# Editing a nanobody against an actinomycete GNAT family toxin

The chemical problem at this site was to grip a surface built largely from backbone and small or nonpolar side chains. The target, the GNAT family toxin component of an actinomycete toxin-antitoxin system, presents a β-strand beside an alanine-rich helix, with arginines at the margins. The binder was a nanobody, numbered here sequentially along its chain.

Target sequence: MADGSLLVWVCRDPESAGGIVGTVSLALARKPNGRHRADLIKLAVHRAARGRGLARALPATAEAAARASGVTLLMLDTATGSQAERVYLADGWTRYGIVPDYAADPGGSLEDCSFFYKQLTDASG

Starting nanobody: DVQLVESGGGLVQPGGSLRLSCAASESSFLGGNMAWYRQGPGEQRELVAVILFGGFQAYADSVKGRFTISRDNAKNMVYLLMSNLRPEDTAVYYCNRGHYGPWGQGTQVTVSS

In silico complex, binder last:
Amino acid sequence: MADGSLLVWVCRDPESAGGIVGTVSLALARKPNGRHRADLIKLAVHRAARGRGLARALPATAEAAARASGVTLLMLDTATGSQAERVYLADGWTRYGIVPDYAADPGGSLEDCSFFYKQLTDASG
Amino acid sequence: DVQLVESGGGLVQPGGSLRLSCAASESSFLGGNMAWYRQGPGEQRELVAVILFGGFQAYADSVKGRFTISRDNAKNMVYLLMSNLRPEDTAVYYCNRGHYGPWGQGTQVTVSS
Repeated sequence: MADGSLLVWVCRDPESAGGIVGTVSLALARKPNGRHRADLIKLAVHRAARGRGLARALPATAEAAARASGVTLLMLDTATGSQAERVYLADGWTRYGIVPDYAADPGGSLEDCSFFYKQLTDASG
Repeated sequence: DVQLVESGGGLVQPGGSLRLSCAASESSFLGGNMAWYRQGPGEQRELVAVILFGGFQAYADSVKGRFTISRDNAKNMVYLLMSNLRPEDTAVYYCNRGHYGPWGQGTQVTVSS
């Protein structure tokens, strides 16, 4: 695994001839003192596949991959007030801040983002 | 306790195919995602494919389009069909229910040089 590597997983629905319905990525830290952490990024679930558990399953996939690679700390951010934020709060992520006007939506309106971490300290085996 | 046993590995030429099997006890198969990992010489273990509850499948980008994960719940089996194999797919392959529990011995896949 190279320093600063981006690991990408794509999710397909076998019932739609392998159409891609979601993605998740891990951005691994490049510096030697940060190799224990990764950012969970580019999490997306196509609207047609919503309600089928992917919003929880894809972060869990990235978490499992991170544990297997020796990562012990995950980080992410998401729009404040979003359904994704509610999922992360329920799944053991710790919100540590809200940054106002952090990101623009497609129409150019600014939105607040919530920032989370999750420690992966029990992955022995 | 749950036991997962990998099989189906072997020596194959580039471009070839193999089907890996993962046998599990009945109780361990219920309610969980099942995944294949691999570890090449001197490398960290990497997640290759996962079959998610609900039938969705996620693949590492490096194997997308070449590998297919499937499961047979009646037989408590998970499979990995690997096609168009490349030398970089050479690794010990493991199945696991996420990251819990100890890893098995795995099954060696060697794509000839």

All structures and effects on binding described here were computed, and none was measured in a laboratory.

In the starting model, CDR2 and the framework after it formed backbone hydrogen bonds with the target's strand at Val8, Val10 and Arg12. Other framework residues and CDR3 lay against the helix. Every edit below is in the nanobody.

## Trial 1: A58Y + Y59V + H99Y

In CDR2, Ala58 touched the target's Cys11, while Tyr59 paired with the backbone of its Val10 and lay against its Arg12. His99 in CDR3 rested on the target's Arg67. With these edits, predicted binding was far poorer, and no reliable pose emerged. Tyrosine may be too bulky at position 58, but the three effects could not be separated.

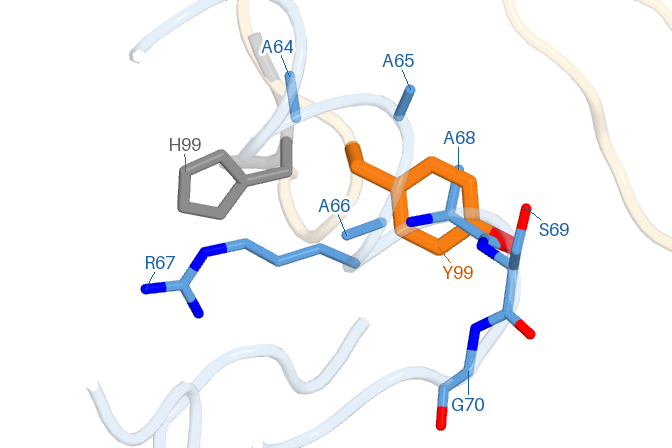
H99Y overlaid on the earlier pose near target Ala64, Arg67 and Ala68, with the old side chain gray, the new one orange and target residues blue. These views use one predicted model apiece and draw its polar contacts as dashes; the description keeps to bonds found in a majority of the models.

## Trial 2: F56Y + Q57I + G101S

Phe56 in CDR2 sat among the target's Cys11, Asp13, Val21, Ala49, Arg52 and Leu54. Gln57 hydrogen-bonded to target Arg12 through both backbone and side chain, and Gly101 in CDR3 grazed the target's C-terminus. Predicted affinity fell sharply, leaving the pose uncertain. Isoleucine cannot make glutamine's side-chain hydrogen bond, which may have contributed.

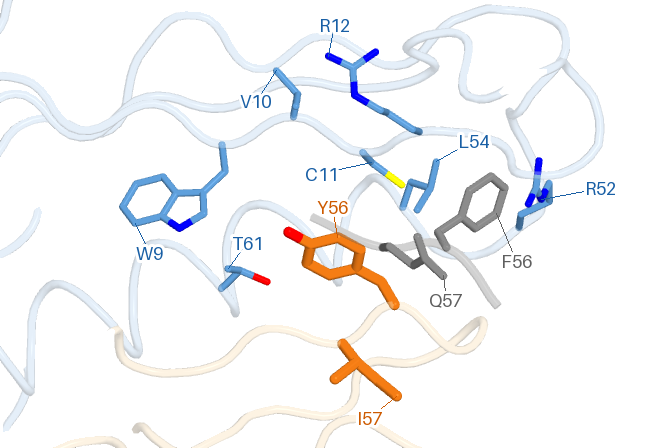
F56Y and Q57I near target Cys11, Arg12, Arg52 and Leu54.

## Trial 3: G101T

Gly101 only brushed the target's Ser124 and Gly125. The threonine variant was judged a probably worse binder. Thr101 found no stable partner, and His99 lost its contact with target Arg67, suggesting that the branched residue shifted CDR3.

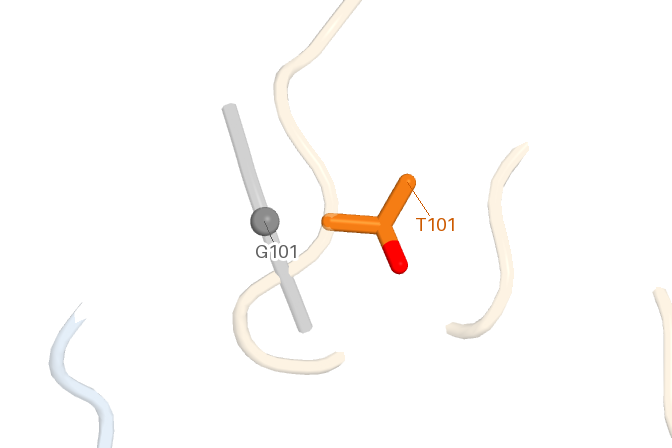
G101T, with no target residue close enough to be drawn.

## Trial 4: H99N

His99 leaned on the target's Arg67. With asparagine there, binding was expected to be much poorer, and the complex could not be modelled confidently. Losing the ring may have removed CDR3's main foothold in this design.

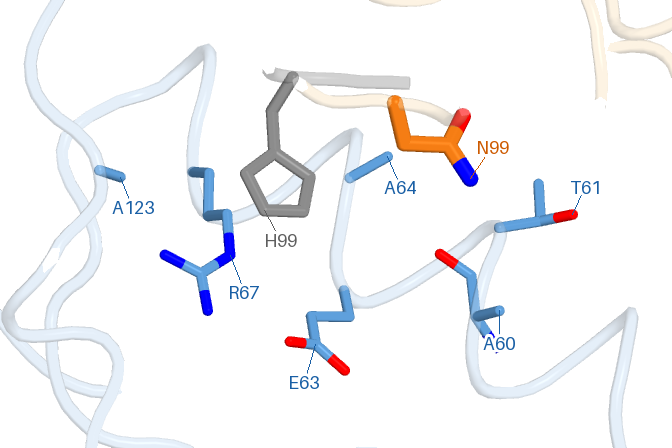
H99N overlaid on the earlier pose near target Glu63, Ala64 and Arg67.

## Trial 5: F56G + A58L + G101Y

Phe56 and Ala58 shared the target's Cys11, and Gly101 skimmed its C-terminus. Predicted affinity dropped steeply, with no dependable pose. Removing the widely contacting Phe56 ring was a plausible cause, though it was not isolated.

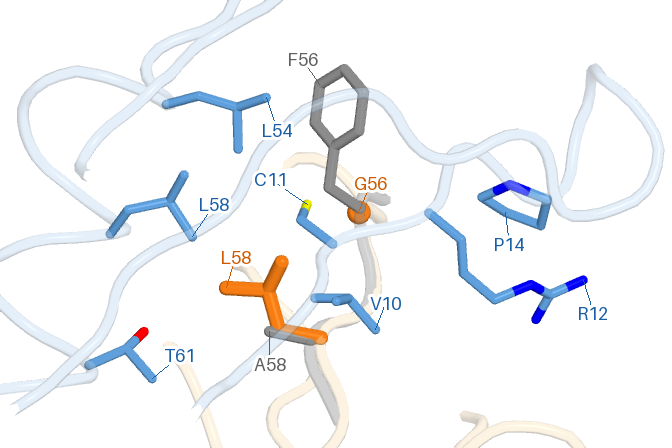
F56G and A58L overlaid on the earlier pose near target Cys11, Leu54 and Leu58.

## Trial 6: Y59R

Tyr59 paired with the backbone of target Val10, and its side chain lay on target Arg12. The variant was rated a probably far worse binder and had no clear pose. Placing one arginine beside another may have caused charge repulsion.

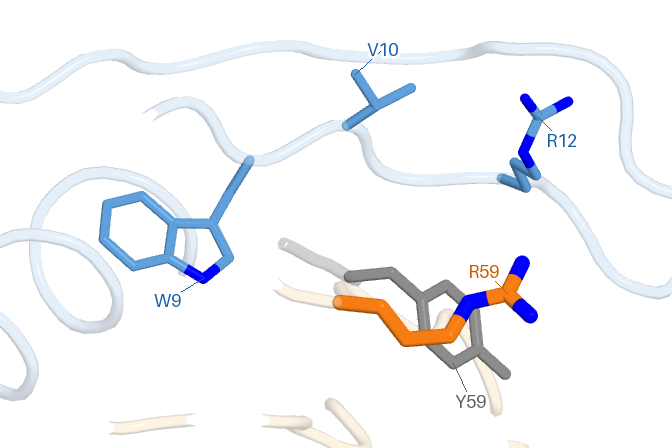
Y59R beside target Trp9, Val10 and Arg12.

## Trial 7: G55M + F56T + G101E

Gly55 in CDR2 grazed the target's Pro14, Phe56 filled the patch around its Val21 and Leu54, and Gly101 lay near its C-terminus. Binding was predicted to be far poorer, and the pose was unresolved. Threonine would cover little of that patch, although either glycine replacement could also have strained a loop.

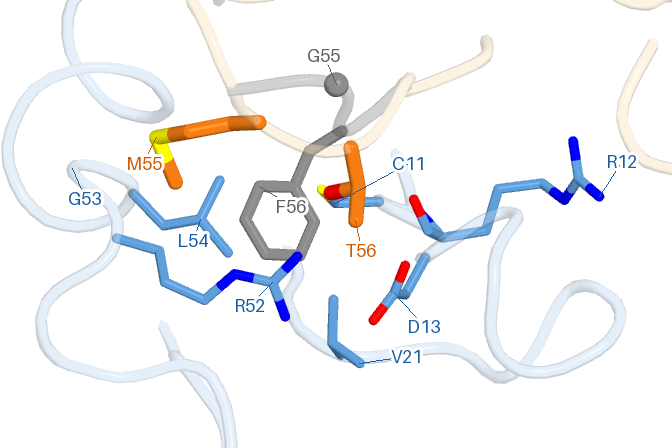
F56T and G55M overlaid on the earlier pose near target Cys11, Asp13, Val21 and Leu54.

## Trial 8: Q57E + H99N + G101T

Gln57 hydrogen-bonded to the target's Arg12 and touched its Pro14. His99 rested on target Arg67, and Gly101 brushed the C-terminus. Predicted affinity rose, and this became the best design so far.

Glu57 kept the backbone pairing and formed a salt bridge with target Arg12. Asn99 and Thr101 made only glancing contacts, and the nanobody's Leu52 loosened from target Ala57. Since both CDR3 edits had been unfavorable alone, the charge pair was the likeliest explanation, but Q57E was not tested separately.

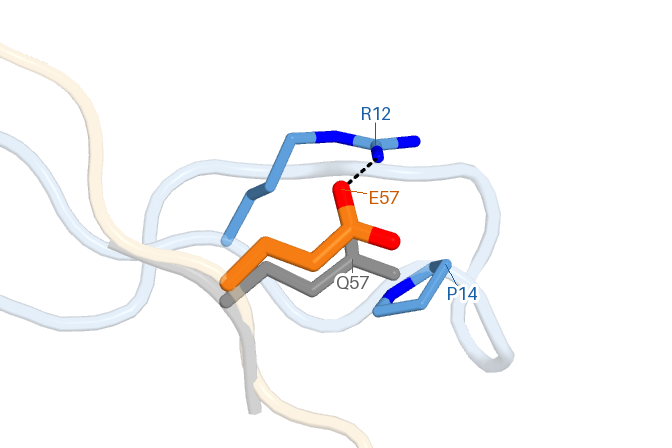
Q57E beside target Arg12 and Pro14.

## Trial 9: F56A

Phe56 contacted the target's Cys11, Asp13, Val21, Arg52 and Leu54. The alanine variant was probably a much worse binder, and no trustworthy pose was found. This single edit implicated the ring as an anchor on a patch that a methyl group cannot fill.

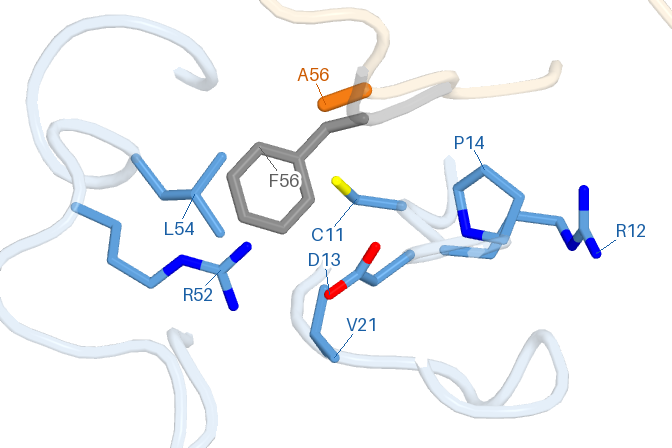
F56A overlaid on the earlier pose near target Cys11, Val21, Arg52 and Leu54.

## Trial 10: L52V

Leu52 in CDR2 lightly touched the target's Cys11, Ala57 and Thr61. With valine, modelled binding was poorer. Val52 only grazed target Thr61, and the nanobody's Phe53 lost its contact with target Ala57. The shorter side chain may have let the loop slip in this design.

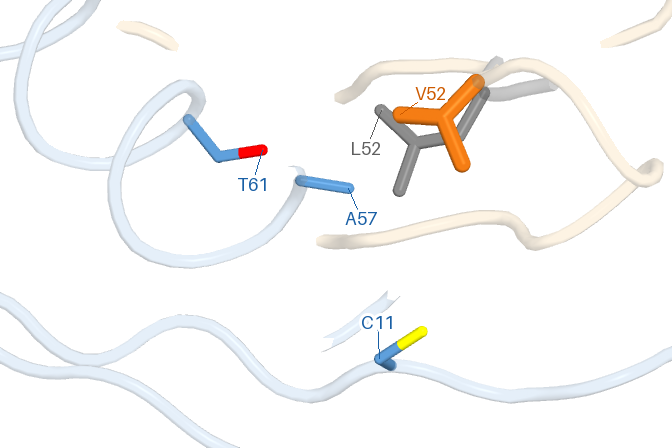
L52V near target Cys11, Ala57 and Thr61.

## Trial 11: L52S + E57V + G98N

Leu52 lay loosely against the helix, Glu57 formed the salt bridge with target Arg12, and Gly98 in CDR3 skimmed target Ala64. Predicted affinity went down sharply, without a credible pose. Valine cannot pair with a positive charge, but the two polar replacements may also have mattered.

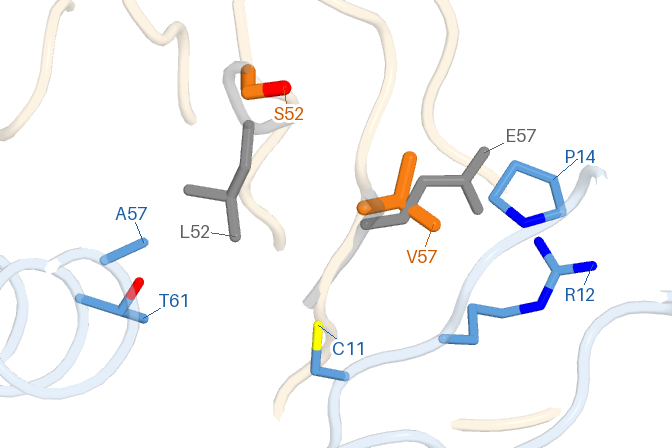
E57V and L52S overlaid on the earlier pose near target Arg12, Pro14, Ala57 and Thr61.

## Trial 12: Y59R

Tyr59 still lay along the target's Val10 and Arg12, now in a design carrying Glu57. The arginine variant was again judged a probably far worse binder, with an uncertain pose. The nearby glutamate apparently did not offset the presumed repulsion.

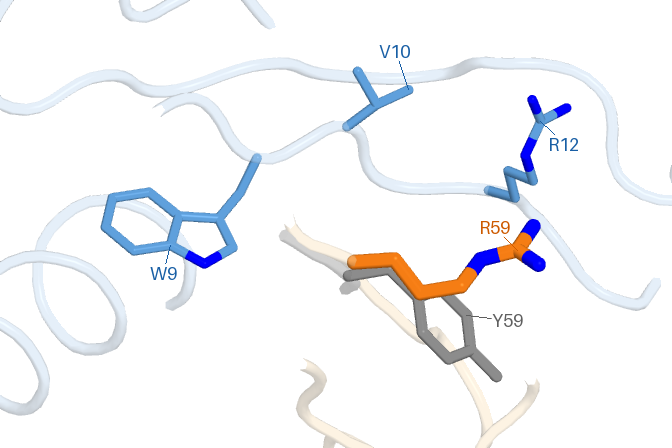
Y59R near target Trp9, Val10 and Arg12.

## Trial 13: V50I + F53L + G98R

In CDR2, Val50 grazed the target's Thr61, and Phe53 rested on its Gly53 and Ala57. Gly98 lay just within reach of target Ala64. Binding was expected to be far poorer, and no pose was well defined. Arginine may suit the alanine-rich helix badly, but no single edit could be blamed.

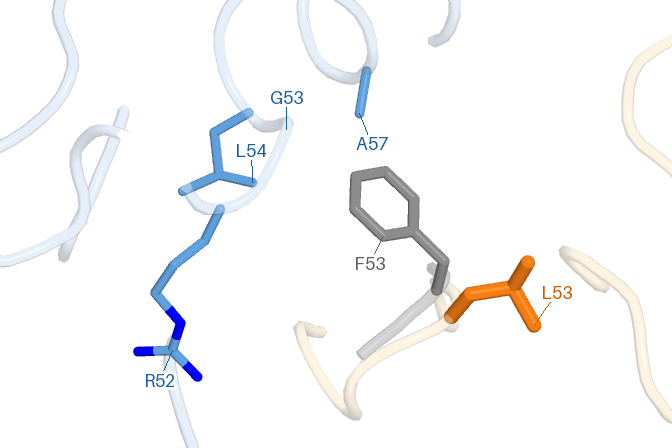
F53L near target Gly53, Leu54 and Ala57.

## Trial 14: G98L

Gly98 made only faint contact with the target's Ala64. Predicted affinity went up with leucine, and the edit was carried forward. Leu98 settled on target Ala60 and Ala64, whose small side chains probably left room for a larger hydrophobic partner. The nanobody's Leu47 and Leu52 also gained helix contacts, while its Phe53 disengaged.

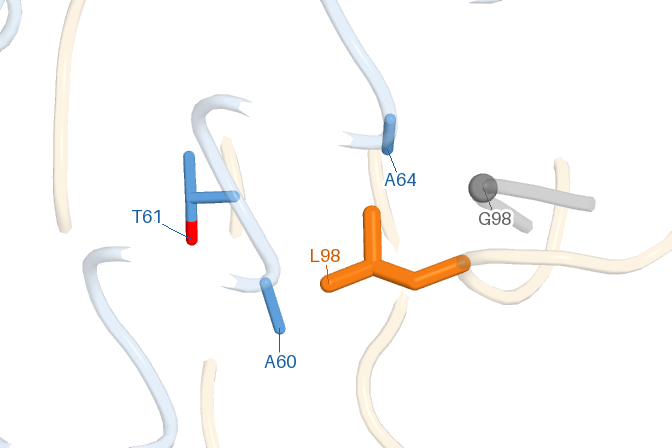
G98L against target Ala60, Thr61 and Ala64.

## Trial 15: L30I + F53S + A58I

Leu30 in CDR1 and Phe53 had no persistent target contacts, and Ala58 touched only the target's Cys11. The variant was rated a probably better binder, and all three edits were retained.

Ile58 reached the target's Trp9, Cys11, Leu58 and Thr61, spanning strand and helix, while Ile30 and Ser53 stayed clear of the target. The nanobody's Thr101 also settled on target Ala123. Filling the mostly nonpolar groove at position 58 was a plausible reason, although no variant isolated it.

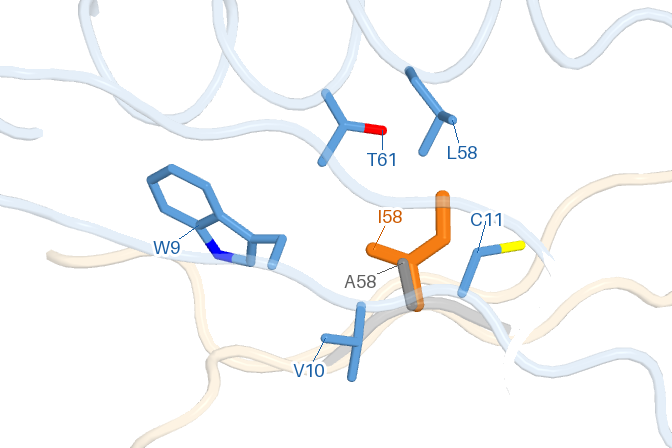
A58I among target Trp9, Cys11, Leu58 and Thr61.

## Trial 16: F56V + N99E + T101S

Phe56 occupied its usual patch. Asn99 now touched the target's Ala64 and hydrogen-bonded to its Arg67, and Thr101 hydrogen-bonded to the backbone of target Ala123 and Ser124. With these edits, predicted binding was poorer. Val56 only skimmed the patch, and neither Glu99 nor Ser101 held a contact. Any of these losses could have contributed.

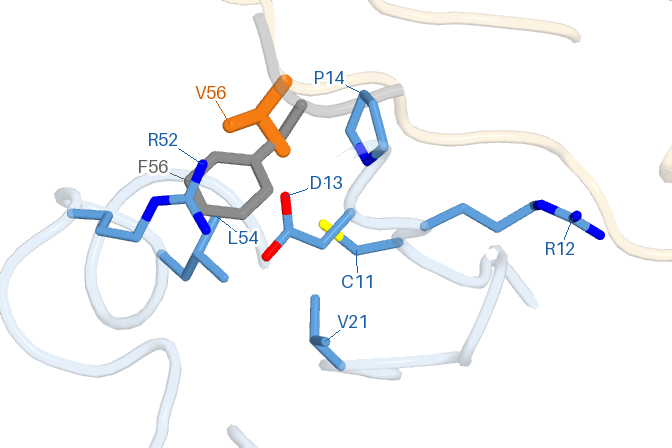
F56V near target Cys11, Arg12, Arg52 and Leu54.

## Trial 17: S28G + N33H + L52T

Ser28 and Asn33 in CDR1 had no lasting target contacts, while Leu52 rested on the target's Ala57. Predicted affinity stayed about the same, and the edits were not kept. His33 and Thr52 both grazed target Ala57, and the nanobody's Gln44, Leu47 and Val50 gained helix contacts. These gains may have offset the shorter side chain at position 52.

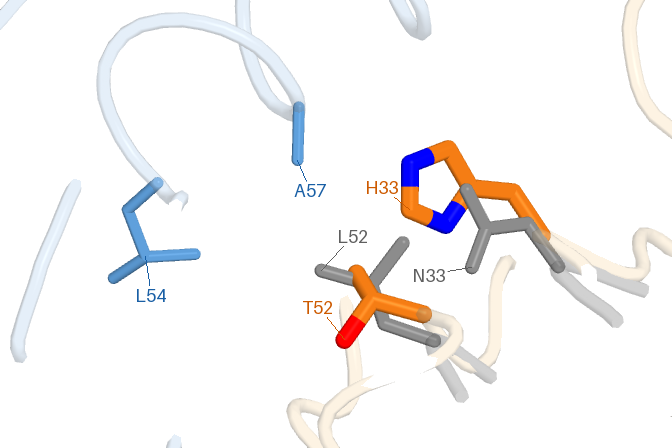
L52T and N33H near target Leu54 and Ala57.

## Trial 18: N99D

Asn99 contacted the target's Ala64 and Arg67. Aspartate was judged a probably neutral change and was not adopted. Asp99 formed no steady contact, even with the arginine nearby, while the nanobody's Gln44 gained a hydrogen bond to the backbone of target Ser69. The Asn99 contacts therefore seemed dispensable in this design.

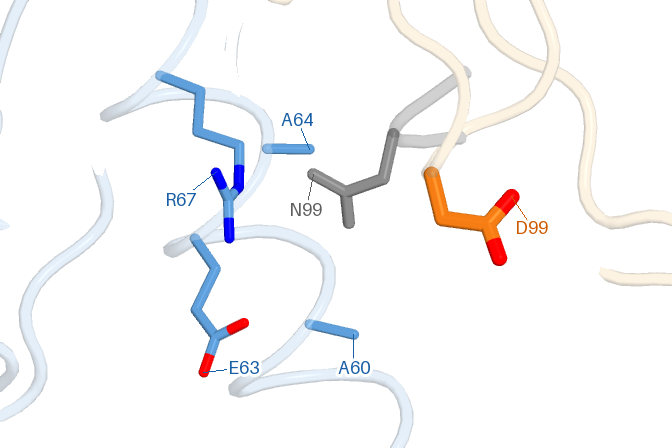
N99D near target Glu63, Ala64 and Arg67.

## Trial 19: Y59I

Tyr59 paired with the backbone of target Val10 and covered target Arg12. With isoleucine, binding was predicted to be comparable, so the best design so far stood. Ile59 kept the backbone bond but lost the arginine contact, and the Gln44 hydrogen bond appeared again. Strand pairing without an added positive charge seemed to matter more than the ring.

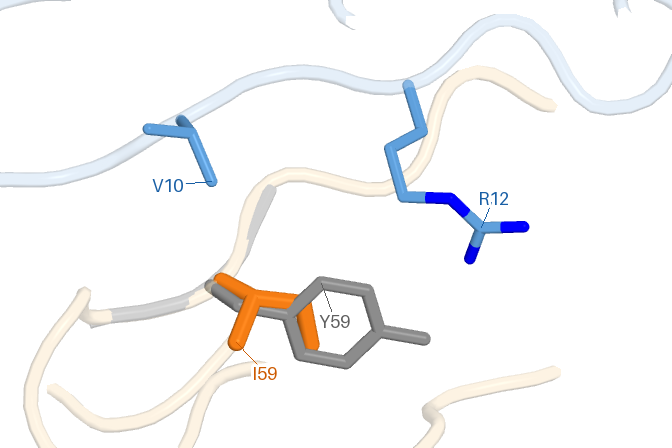
Y59I beside target Val10 and Arg12.

## The final design

The best design overall came from trial 15 and carried L30I + F53S + Q57E + A58I + G98L + H99N + G101T. Its predicted binding was far better than that of the starting nanobody, and its interface was modelled with confidence.

Final nanobody: DVQLVESGGGLVQPGGSLRLSCAASESSFIGGNMAWYRQGPGEQRELVAVILSGGFEIYADSVKGRFTISRDNAKNMVYLLMSNLRPEDTAVYYCNRLNYTPWGQGTQVTVSS

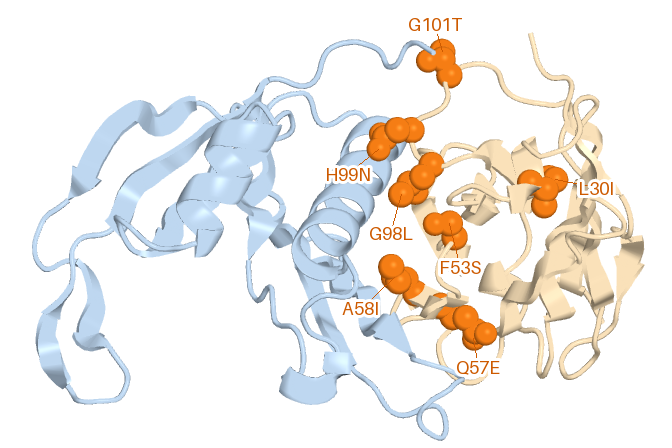
The final complex, with the target pale blue, the nanobody pale orange and side chains that differ from the start as orange spheres.

## What this target wants from a binder

The predictions favored a binder that pairs with the target's strand and covers the neighboring helix with nonpolar side chains. Nanobody positions 57, 59 and 61 supplied the backbone pairing, while framework Tyr37, Gln44, Arg45 and Leu47 lay along the helix.

The clearest preferences were for phenylalanine at position 56, on the patch around target Cys11, Val21 and Leu54, and leucine at 98, over target Ala60 and Ala64. Glutamate at 57, facing target Arg12, and isoleucine at 58, between strand and helix, were also favored, though only in combination with other edits. Position 59 accepted tyrosine or isoleucine. The polar contacts from positions 99 and 101 depended on the rest of the design.

The predictions argued against shrinking Phe56, placing arginine at 59, or shortening Leu52 on its own. An acidic residue near an arginine did not guarantee a salt bridge: one formed at position 57, but none at 99.